# A nanobody against an archaeal HxlR-type domain

A lysine on a loop of the target, an archaeal HTH hxlR-type domain-containing protein, stood amid the binding site, between a helix and a pair of strands. In the starting nanobody, both CDR1 and CDR3 reached it.

Target sequence: MNCAEDKLTILEQKHALRLLSCLYTNGGSKRTYLYDAISKTTTAPMKRVNELIDLGLIEETVQEDAPFSKHVELTGEGRLVAEFIIEIEKILSKMP

Starting nanobody: QVQLQESGGGLVQAGGSLRLSCAASGTDVSRNDNGWYRQAPGKERELVAGIFDDGTTGYADSVKGRFTISRDNAKNTVYLQMNSLKPEDTAVYYCAVNEAKYGGWYSERTYWGQGTQVTVSS

A model of the two together, with the target as the first chain:
């Protein structure tokens, strides 16, 4: 019996859904601003962002010239997934 | 208002060392990307060293092994330690801070200092 795919179990991990929702609602940002919005600690959200990058739902844009900068944002696939998460949040917010 | 104040430039003999400082106000260097750039007369400005918000660093090939970027989060200050200086390092050095708060590219801004002159005599 195969009830879950490895990729789906990443979304079961702490912060995963909220990270995607936050990026969808607010747009891309520096990692540290994103971490602060989600948690009082940085280790768990950092690990989760890295896993979501590996999964292809978040991408990191890097410039090593002028300006020296990087930030994270949703990929096209990440935006599609986040849209479903937003709909789930809407349903949950209406429940007693 | 973001302000960047550079210091530590000057005249130094080849082989010598200098430490540049960039004191920031109105922004948090520990949560943003920071860079040192330089511009020699008649040349385009180039990245010398950078440090991302996560602490990872990057260097121009011409300065690797000689220059070190660092920051002191308590003082909100970014440093460039320059060792084994060469006449080719002569330039105006600029500090920059790149912010990208909520909103992605629309909120991304780069702030620049006024520059500090470094002159390396042979």
């Amino acid at each position: 019996m195969n009830c879950a795919e490895d990729k789906l179990t990443i979304l079961e991990q702490k912060h995963a859904l909220r990270l995607l929702s936050c990026l969808y609602t607010n747009g891309g940002s520096k990692r540290t601003y994103l971490y602060d919005a989600i948690s009082k600690t940085t280790t768990a959200p950092m690990k989760r962002v890295n896993e979501l990058i590996d999964l292809g739902l978040i991408e990191e844009t890097v410039q090593e010239d002028a300006p020296f900068s990087k930030h994270v944002e949703l990929t096209g696939e990440g935006r599609l997934v986040a849209e479903f998460i937003i709909e789930i949040e809407k349903i949950l917010s209406k429940m007693p | 208002q973001v302000q960047l104040q550079e210091s530590g430039g000057g005249l130094v003999q080849a082989g010598g060392s200098l430490r540049l400082s960039c004191a920031a106000s109105g922004t948090d260097v520990s949560r943003n990307d920071n860079g040192w750039y330089r511009q020699a007369p008649g040349k385009e400005r180039e990245l010398v060293a950078g440090i991302f918000d996560d602490g990872t660093t990057g260097y121009a090939d011409s300065v690797k092994g000689r220059f070190t970027i660092s920051r002191d989060n308590a003082k909100n200050t970014v440093y460039l330690q320059m060792n084994s200086l060469k006449p080719e390092d002569t330039a105006v050095y600029y500090c920059a801070v790149n912010e990208a708060k909520y909103g992605g590219w629309y909120s991304e801004r780069t702030y620049w200092g006024q520059g500090t002159q470094v002159t390396v005599s042979s």

Every structure was computed and every effect derived by comparing modelled interfaces, with nothing measured. Each mutant was made from the template, the best design up to that point. Numbering runs sequentially along each chain and follows no antibody scheme.

## CDR1, the lysine and the helix

Introducing D33W into the binder sharply decreased its predicted affinity. Binder D33 had formed a salt bridge with that lysine, target K30, touched S69 and hydrogen-bonded to the K70 backbone. The mutant could not be placed reliably, plausibly because a bulky, neutral ring cannot replace a compact carboxylate.

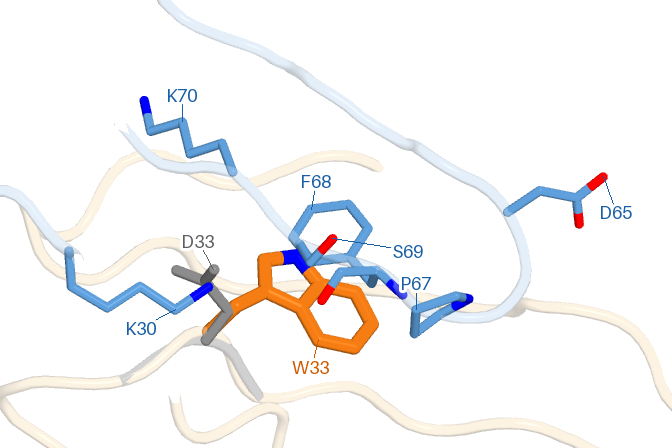
D33W overlaid on the template pose near target K30, S69 and K70, with the old side chain gray, the new one orange and target residues blue. Here and below, any dashes link polar atoms that lie close in one sampled model; only those that persist from model to model count as bonds in the text.

With N32D/D54G, predicted binding went far down. Binder N32 had only grazed target K30 and Y33, whereas D54 in CDR2 had paired with target K70. Glycine removed that charge partner, but the mutant's placement was uncertain and either mutation could have been responsible.

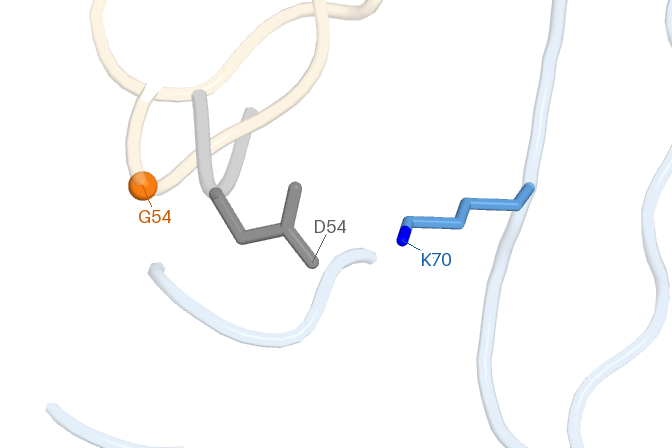
D54G overlaid on the template pose beside target K70.

Once R31W/K101L/G103Y was made, the binder was expected to grip far more loosely than the template. Binder R31 had lain against target T32 and Y33 and formed a salt bridge with D36. In CDR3, K101 had touched target Y33, and G103 had made a main-chain hydrogen bond with N26. No dependable arrangement emerged to separate the effects.

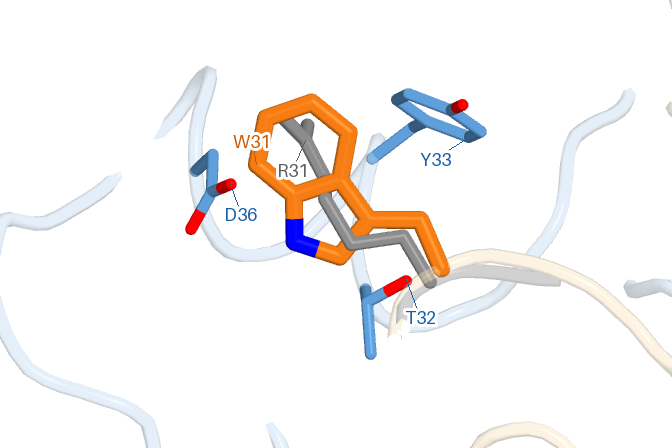
R31W overlaid on the template pose near target T32, Y33 and D36.

The R31Y substitution greatly reduced predicted affinity and left the binding mode unresolved. Tyrosine could in principle cover target T32 and Y33, but it cannot supply a positive charge to D36. This single mutation suggested that the helix called for arginine's charge and reach.

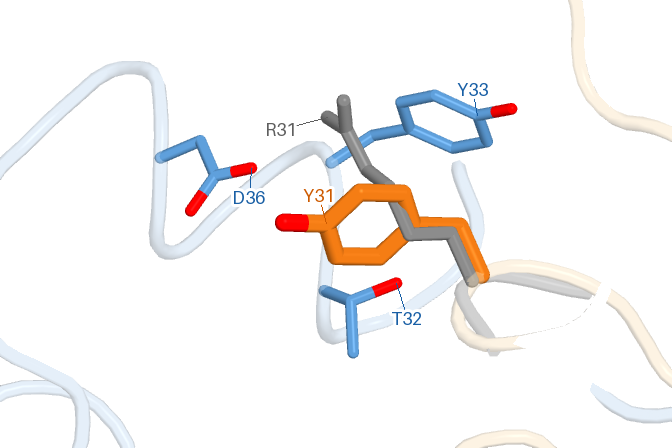
R31Y overlaid on the template pose near target T32, Y33 and D36.

Introducing D33F/Y102F/G103A lowered modelled affinity steeply, with no trustworthy complex. The binder again gave up its aspartate beside target K30, while Y102 and G103, both in contact with target N26, lost a hydroxyl and gained a methyl respectively. The result agreed with D33W, although it did not isolate position 33.

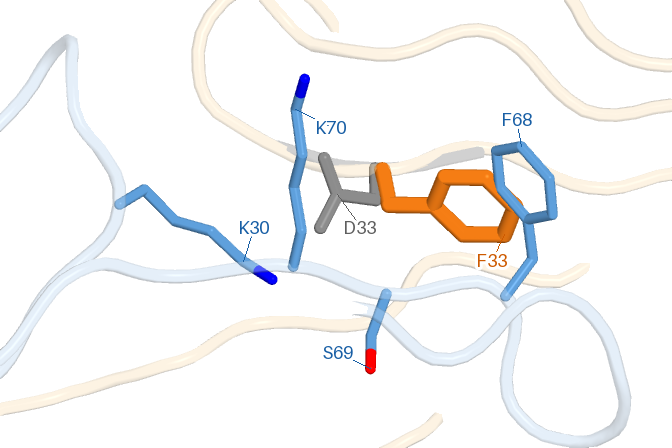
D33F overlaid on the template pose near target K30, F68, S69 and K70.

With N32L, predicted binding fell heavily and the pose became doubtful. The slight contact of binder N32 with target K30 and Y33 did not explain so large an effect. The polar amide may have helped to shape CDR1 in a way leucine could not.

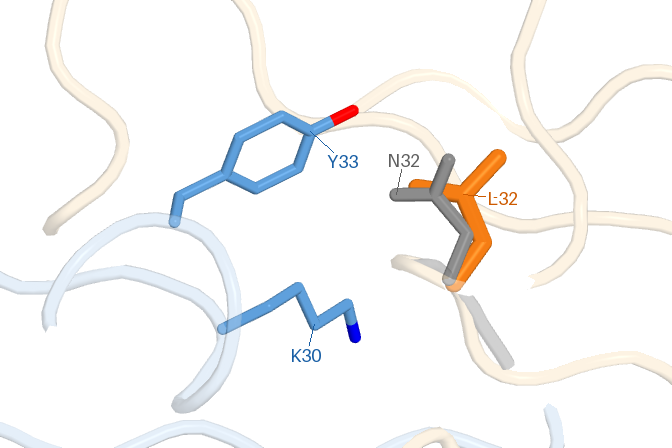
N32L overlaid on the template pose near target K30 and Y33.

## Around the F68 loop and K30

Once G58V/N98Y/K101V was made, the modelled grip was much looser than the template's. Binder G58 had just brushed target F68, N98 had hydrogen-bonded to K30 and touched S69, and K101 had rested on Y33. Tyrosine may have crowded the space beside K30, but without a settled structure no one mutation could be blamed.

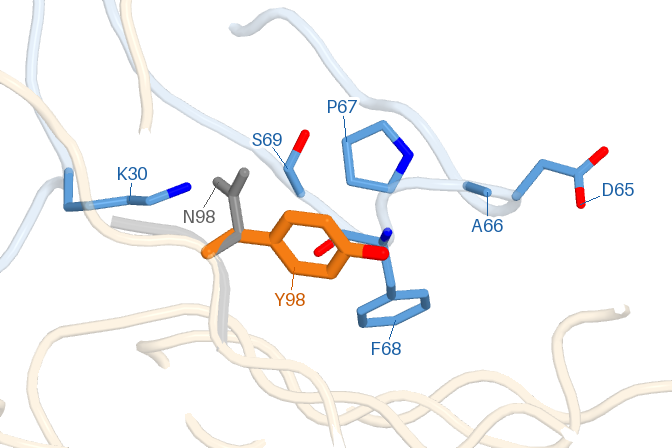
N98Y overlaid on the template pose near target K30 and the stretch from D65 to S69.

The F52W substitution reduced predicted affinity. Binder F52, in CDR2, had nestled against target F68, S69 and K70. The mutant's position was uncertain, and the larger indole perhaps fitted poorly on a surface that accommodated a single ring.

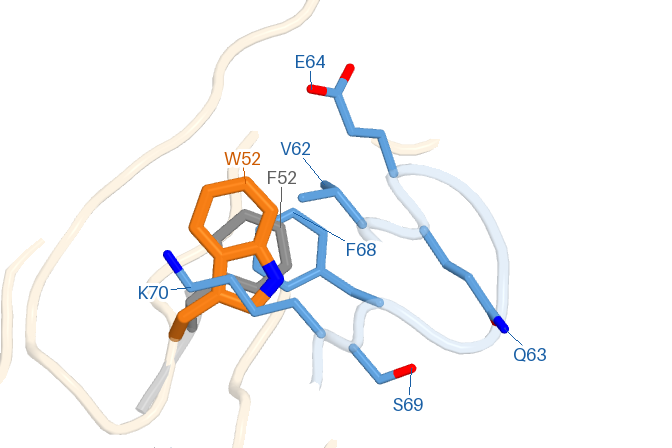
F52W near target V62, Q63, E64, F68, S69 and K70.

Introducing N32R greatly decreased predicted affinity, and no credible pose was found. Arginine would have brought length and positive charge close to target K30. Since neutral leucine had also fared badly, a need for asparagine's size and polarity seemed a better explanation than repulsion alone.

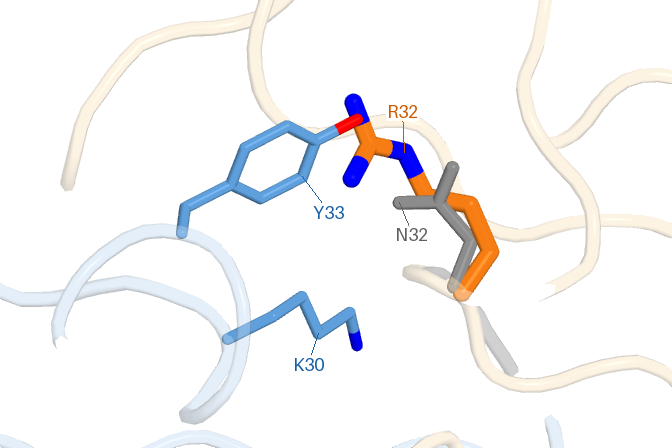
N32R overlaid on the template pose near target K30 and Y33.

With G58D, predicted binding stayed about where it was. Glycine had skimmed target F68, and aspartate made no lasting contact. Elsewhere, binder G103 gained a main-chain hydrogen bond with target K30, while framework Y37 lost its bond to the D65 backbone. Position 58 appeared peripheral, and the mutation was not kept.

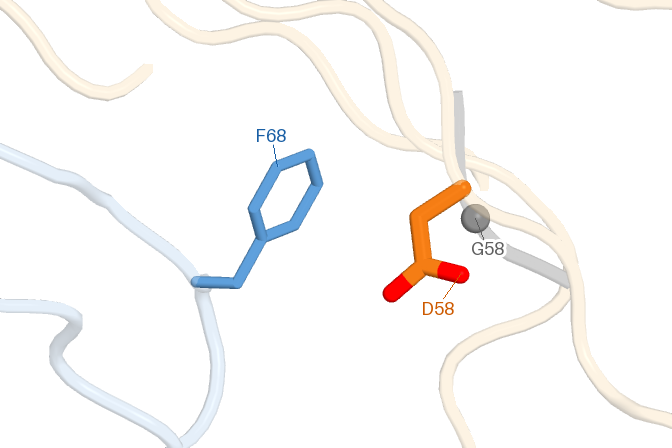
G58D beside target F68.

Once F52L was made, the binder was predicted to hold the target more loosely than the template did, in no well-defined orientation. Leucine remained hydrophobic but lacked the flat face that had met target F68, S69 and K70. Together with F52W, this pointed to a preference for a six-membered aromatic ring.

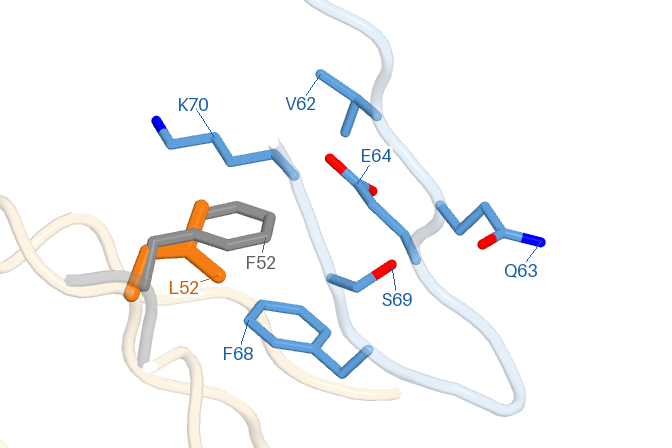
F52L overlaid on the template pose near target V62, F68, S69 and K70.

## CDR3 along the N26 to K30 loop

The K101N/Y102N/G104S substitutions strongly reduced predicted affinity. Binder K101 and Y102 had touched target Y33 and N26, and G104 had made a main-chain hydrogen bond with G28. Shorter side chains or a less flexible backbone might have disturbed CDR3, but the model was too uncertain to say which.

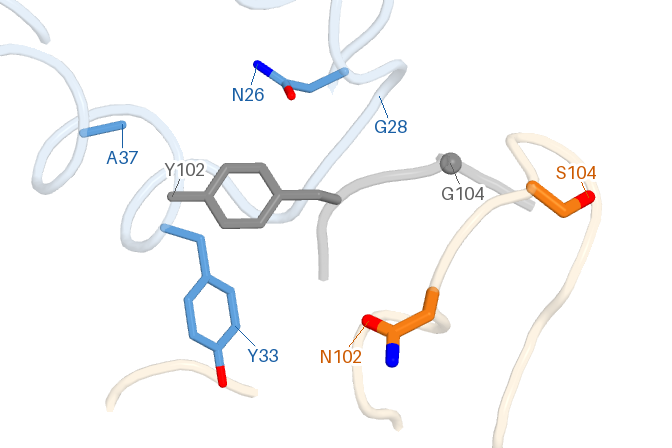
Y102N and G104S overlaid on the template pose near target N26, G28, Y33 and A37.

Introducing W105R increased predicted affinity. Tryptophan had leaned on target T61 and H71. Arginine retained H71, formed a salt bridge with E73, and lay against G28 with a main-chain hydrogen bond to it. Binder G103 also bonded to the target K30 backbone, while D53 lost its bond to the backbone of target R31. A flexible cation apparently suited this acidic edge, and the mutant became the template.

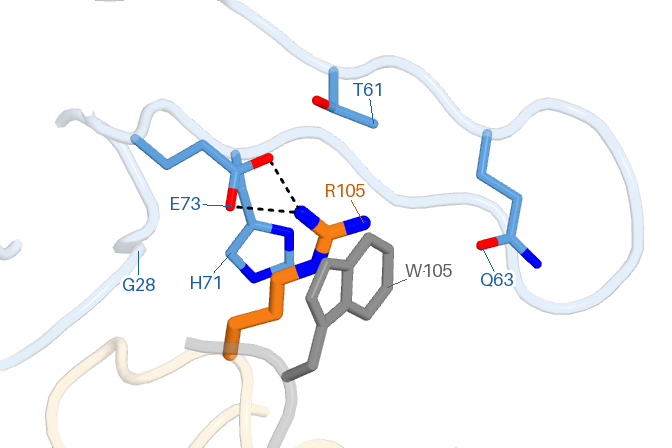
W105R near target G28, T61, H71 and E73.

With A100I, predicted binding dropped far below that of the new template, and the placement was unreliable. Binder A100 had sat against target K30. A side chain that is nonpolar and branched close to the backbone may have been hard to fit beside this lysine.

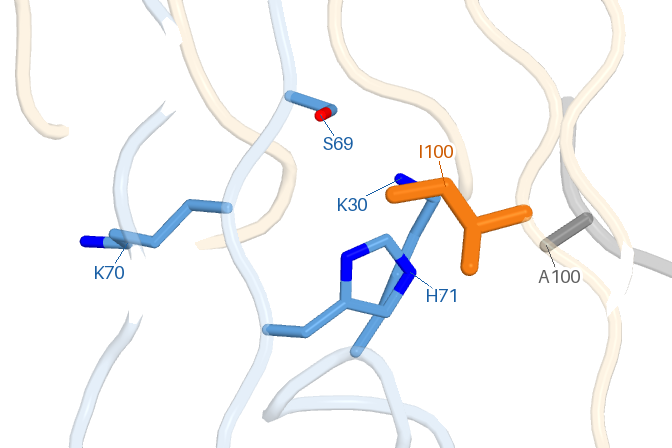
A100I overlaid on the template pose near target K30, S69, K70 and H71.

Once A100Q/G103R was made, the binder was expected to grip more tightly than the template. Where alanine had touched only target K30, glutamine spread across S29, K30 and Y33, hydrogen-bonding to S29 and the K30 backbone. R103 made no persistent contact and gave up the glycine's bond to K30.

Elsewhere, binder N32 gained a hydrogen bond to target Y33, D53 recovered its bond to the target R31 backbone but left K30, Y102 met N26, and R105 left G28. The contacts suggested that position 100 had room for a flexible, polar side chain, though glutamine was never tested alone. Both mutations were carried forward.

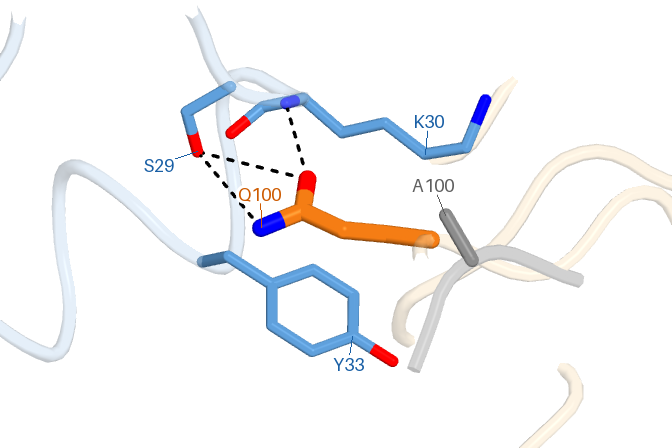
A100Q near target S29, K30 and Y33.

## CDR2 against the strands

The F52Y/Y102A/R109K substitutions enhanced predicted affinity. Binder Y52 kept the ring's contacts with target F68, S69 and K70, lost that with V62, and added a hydrogen bond to the Q63 backbone. A102 surrendered the tyrosine's contact and hydrogen bond with target N26, position 109 stayed clear of the target, and binder Y37 drew away from A66. The new hydroxyl was a plausible, unproven source of the gain, and all three mutations entered the template.

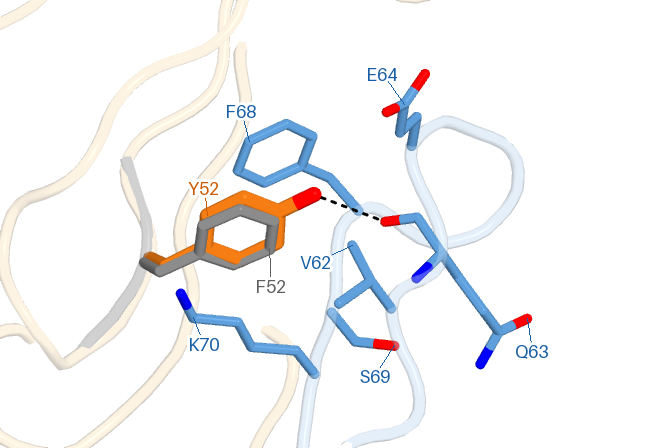
F52Y near target V62, Q63, F68, S69 and K70.

Introducing Y52L/Y106N markedly decreased predicted affinity. Leucine still touched target F68, S69 and K70 but lost the bond to Q63. Binder Y106 had covered target G28, S29 and H71 and made a main-chain hydrogen bond with N26, none of which asparagine maintained. Binder R31 and N32 also parted from target Y33. New contacts from binder Y37, N98 and R103, to target A66, P67 and N26 respectively, evidently did not compensate, and the loss could not be apportioned between the mutations.

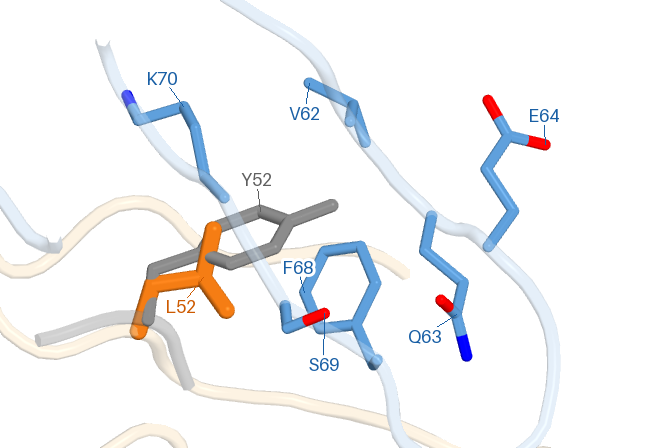
Y52L near target V62, Q63, F68, S69 and K70.

## The assembled interface

The best design carried F52Y/A100Q/Y102A/G103R/W105R/R109K. Its interface was modelled with confidence, and its predicted binding was far better than that of the starting nanobody.

Final nanobody: QVQLQESGGGLVQAGGSLRLSCAASGTDVSRNDNGWYRQAPGKERELVAGIYDDGTTGYADSVKGRFTISRDNAKNTVYLQMNSLKPEDTAVYYCAVNEQKARGRYSEKTYWGQGTQVTVSS

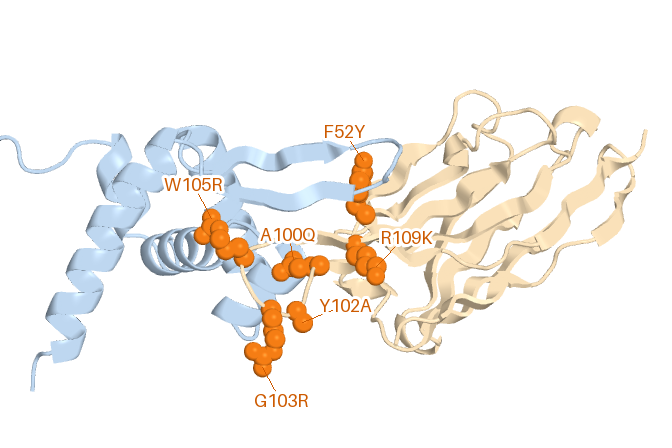
The final complex, with the target pale blue, the binder pale orange and side chains that differ from the start as orange spheres.

The predictions favored a polar surround for target K30, with binder D33 and E108 supplying negative charge and N98 and Q100 supplying amide hydrogen bonds. Against the helix, they favored binder R31 paired with target D36, asparagine at 32 beside Y33, and D53 bonded to T32. Binder D54 and T56 engaged target K70, although D54 also lay near the like charge of E60.

A six-membered aromatic ring at binder position 52 suited the surface of target F68, S69 and K70, with tyrosine able to reach the Q63 backbone. Framework Y37 and L47 also met F68, and Y106 covered G28, S29 and H71. Arginine was preferred to tryptophan at 105, although its salt bridge with target E73 was not among the final contacts. Binder positions 58, 102, 103 and 109 tolerated at least one replacement each.

The changes to avoid, according to the predictions, were aromatic replacements for binder R31 or D33, leucine or arginine at 32, isoleucine at 100, and leucine or tryptophan at 52. On this largely polar site, matched charges and hydrogen bonds were generally favored over added hydrophobic bulk.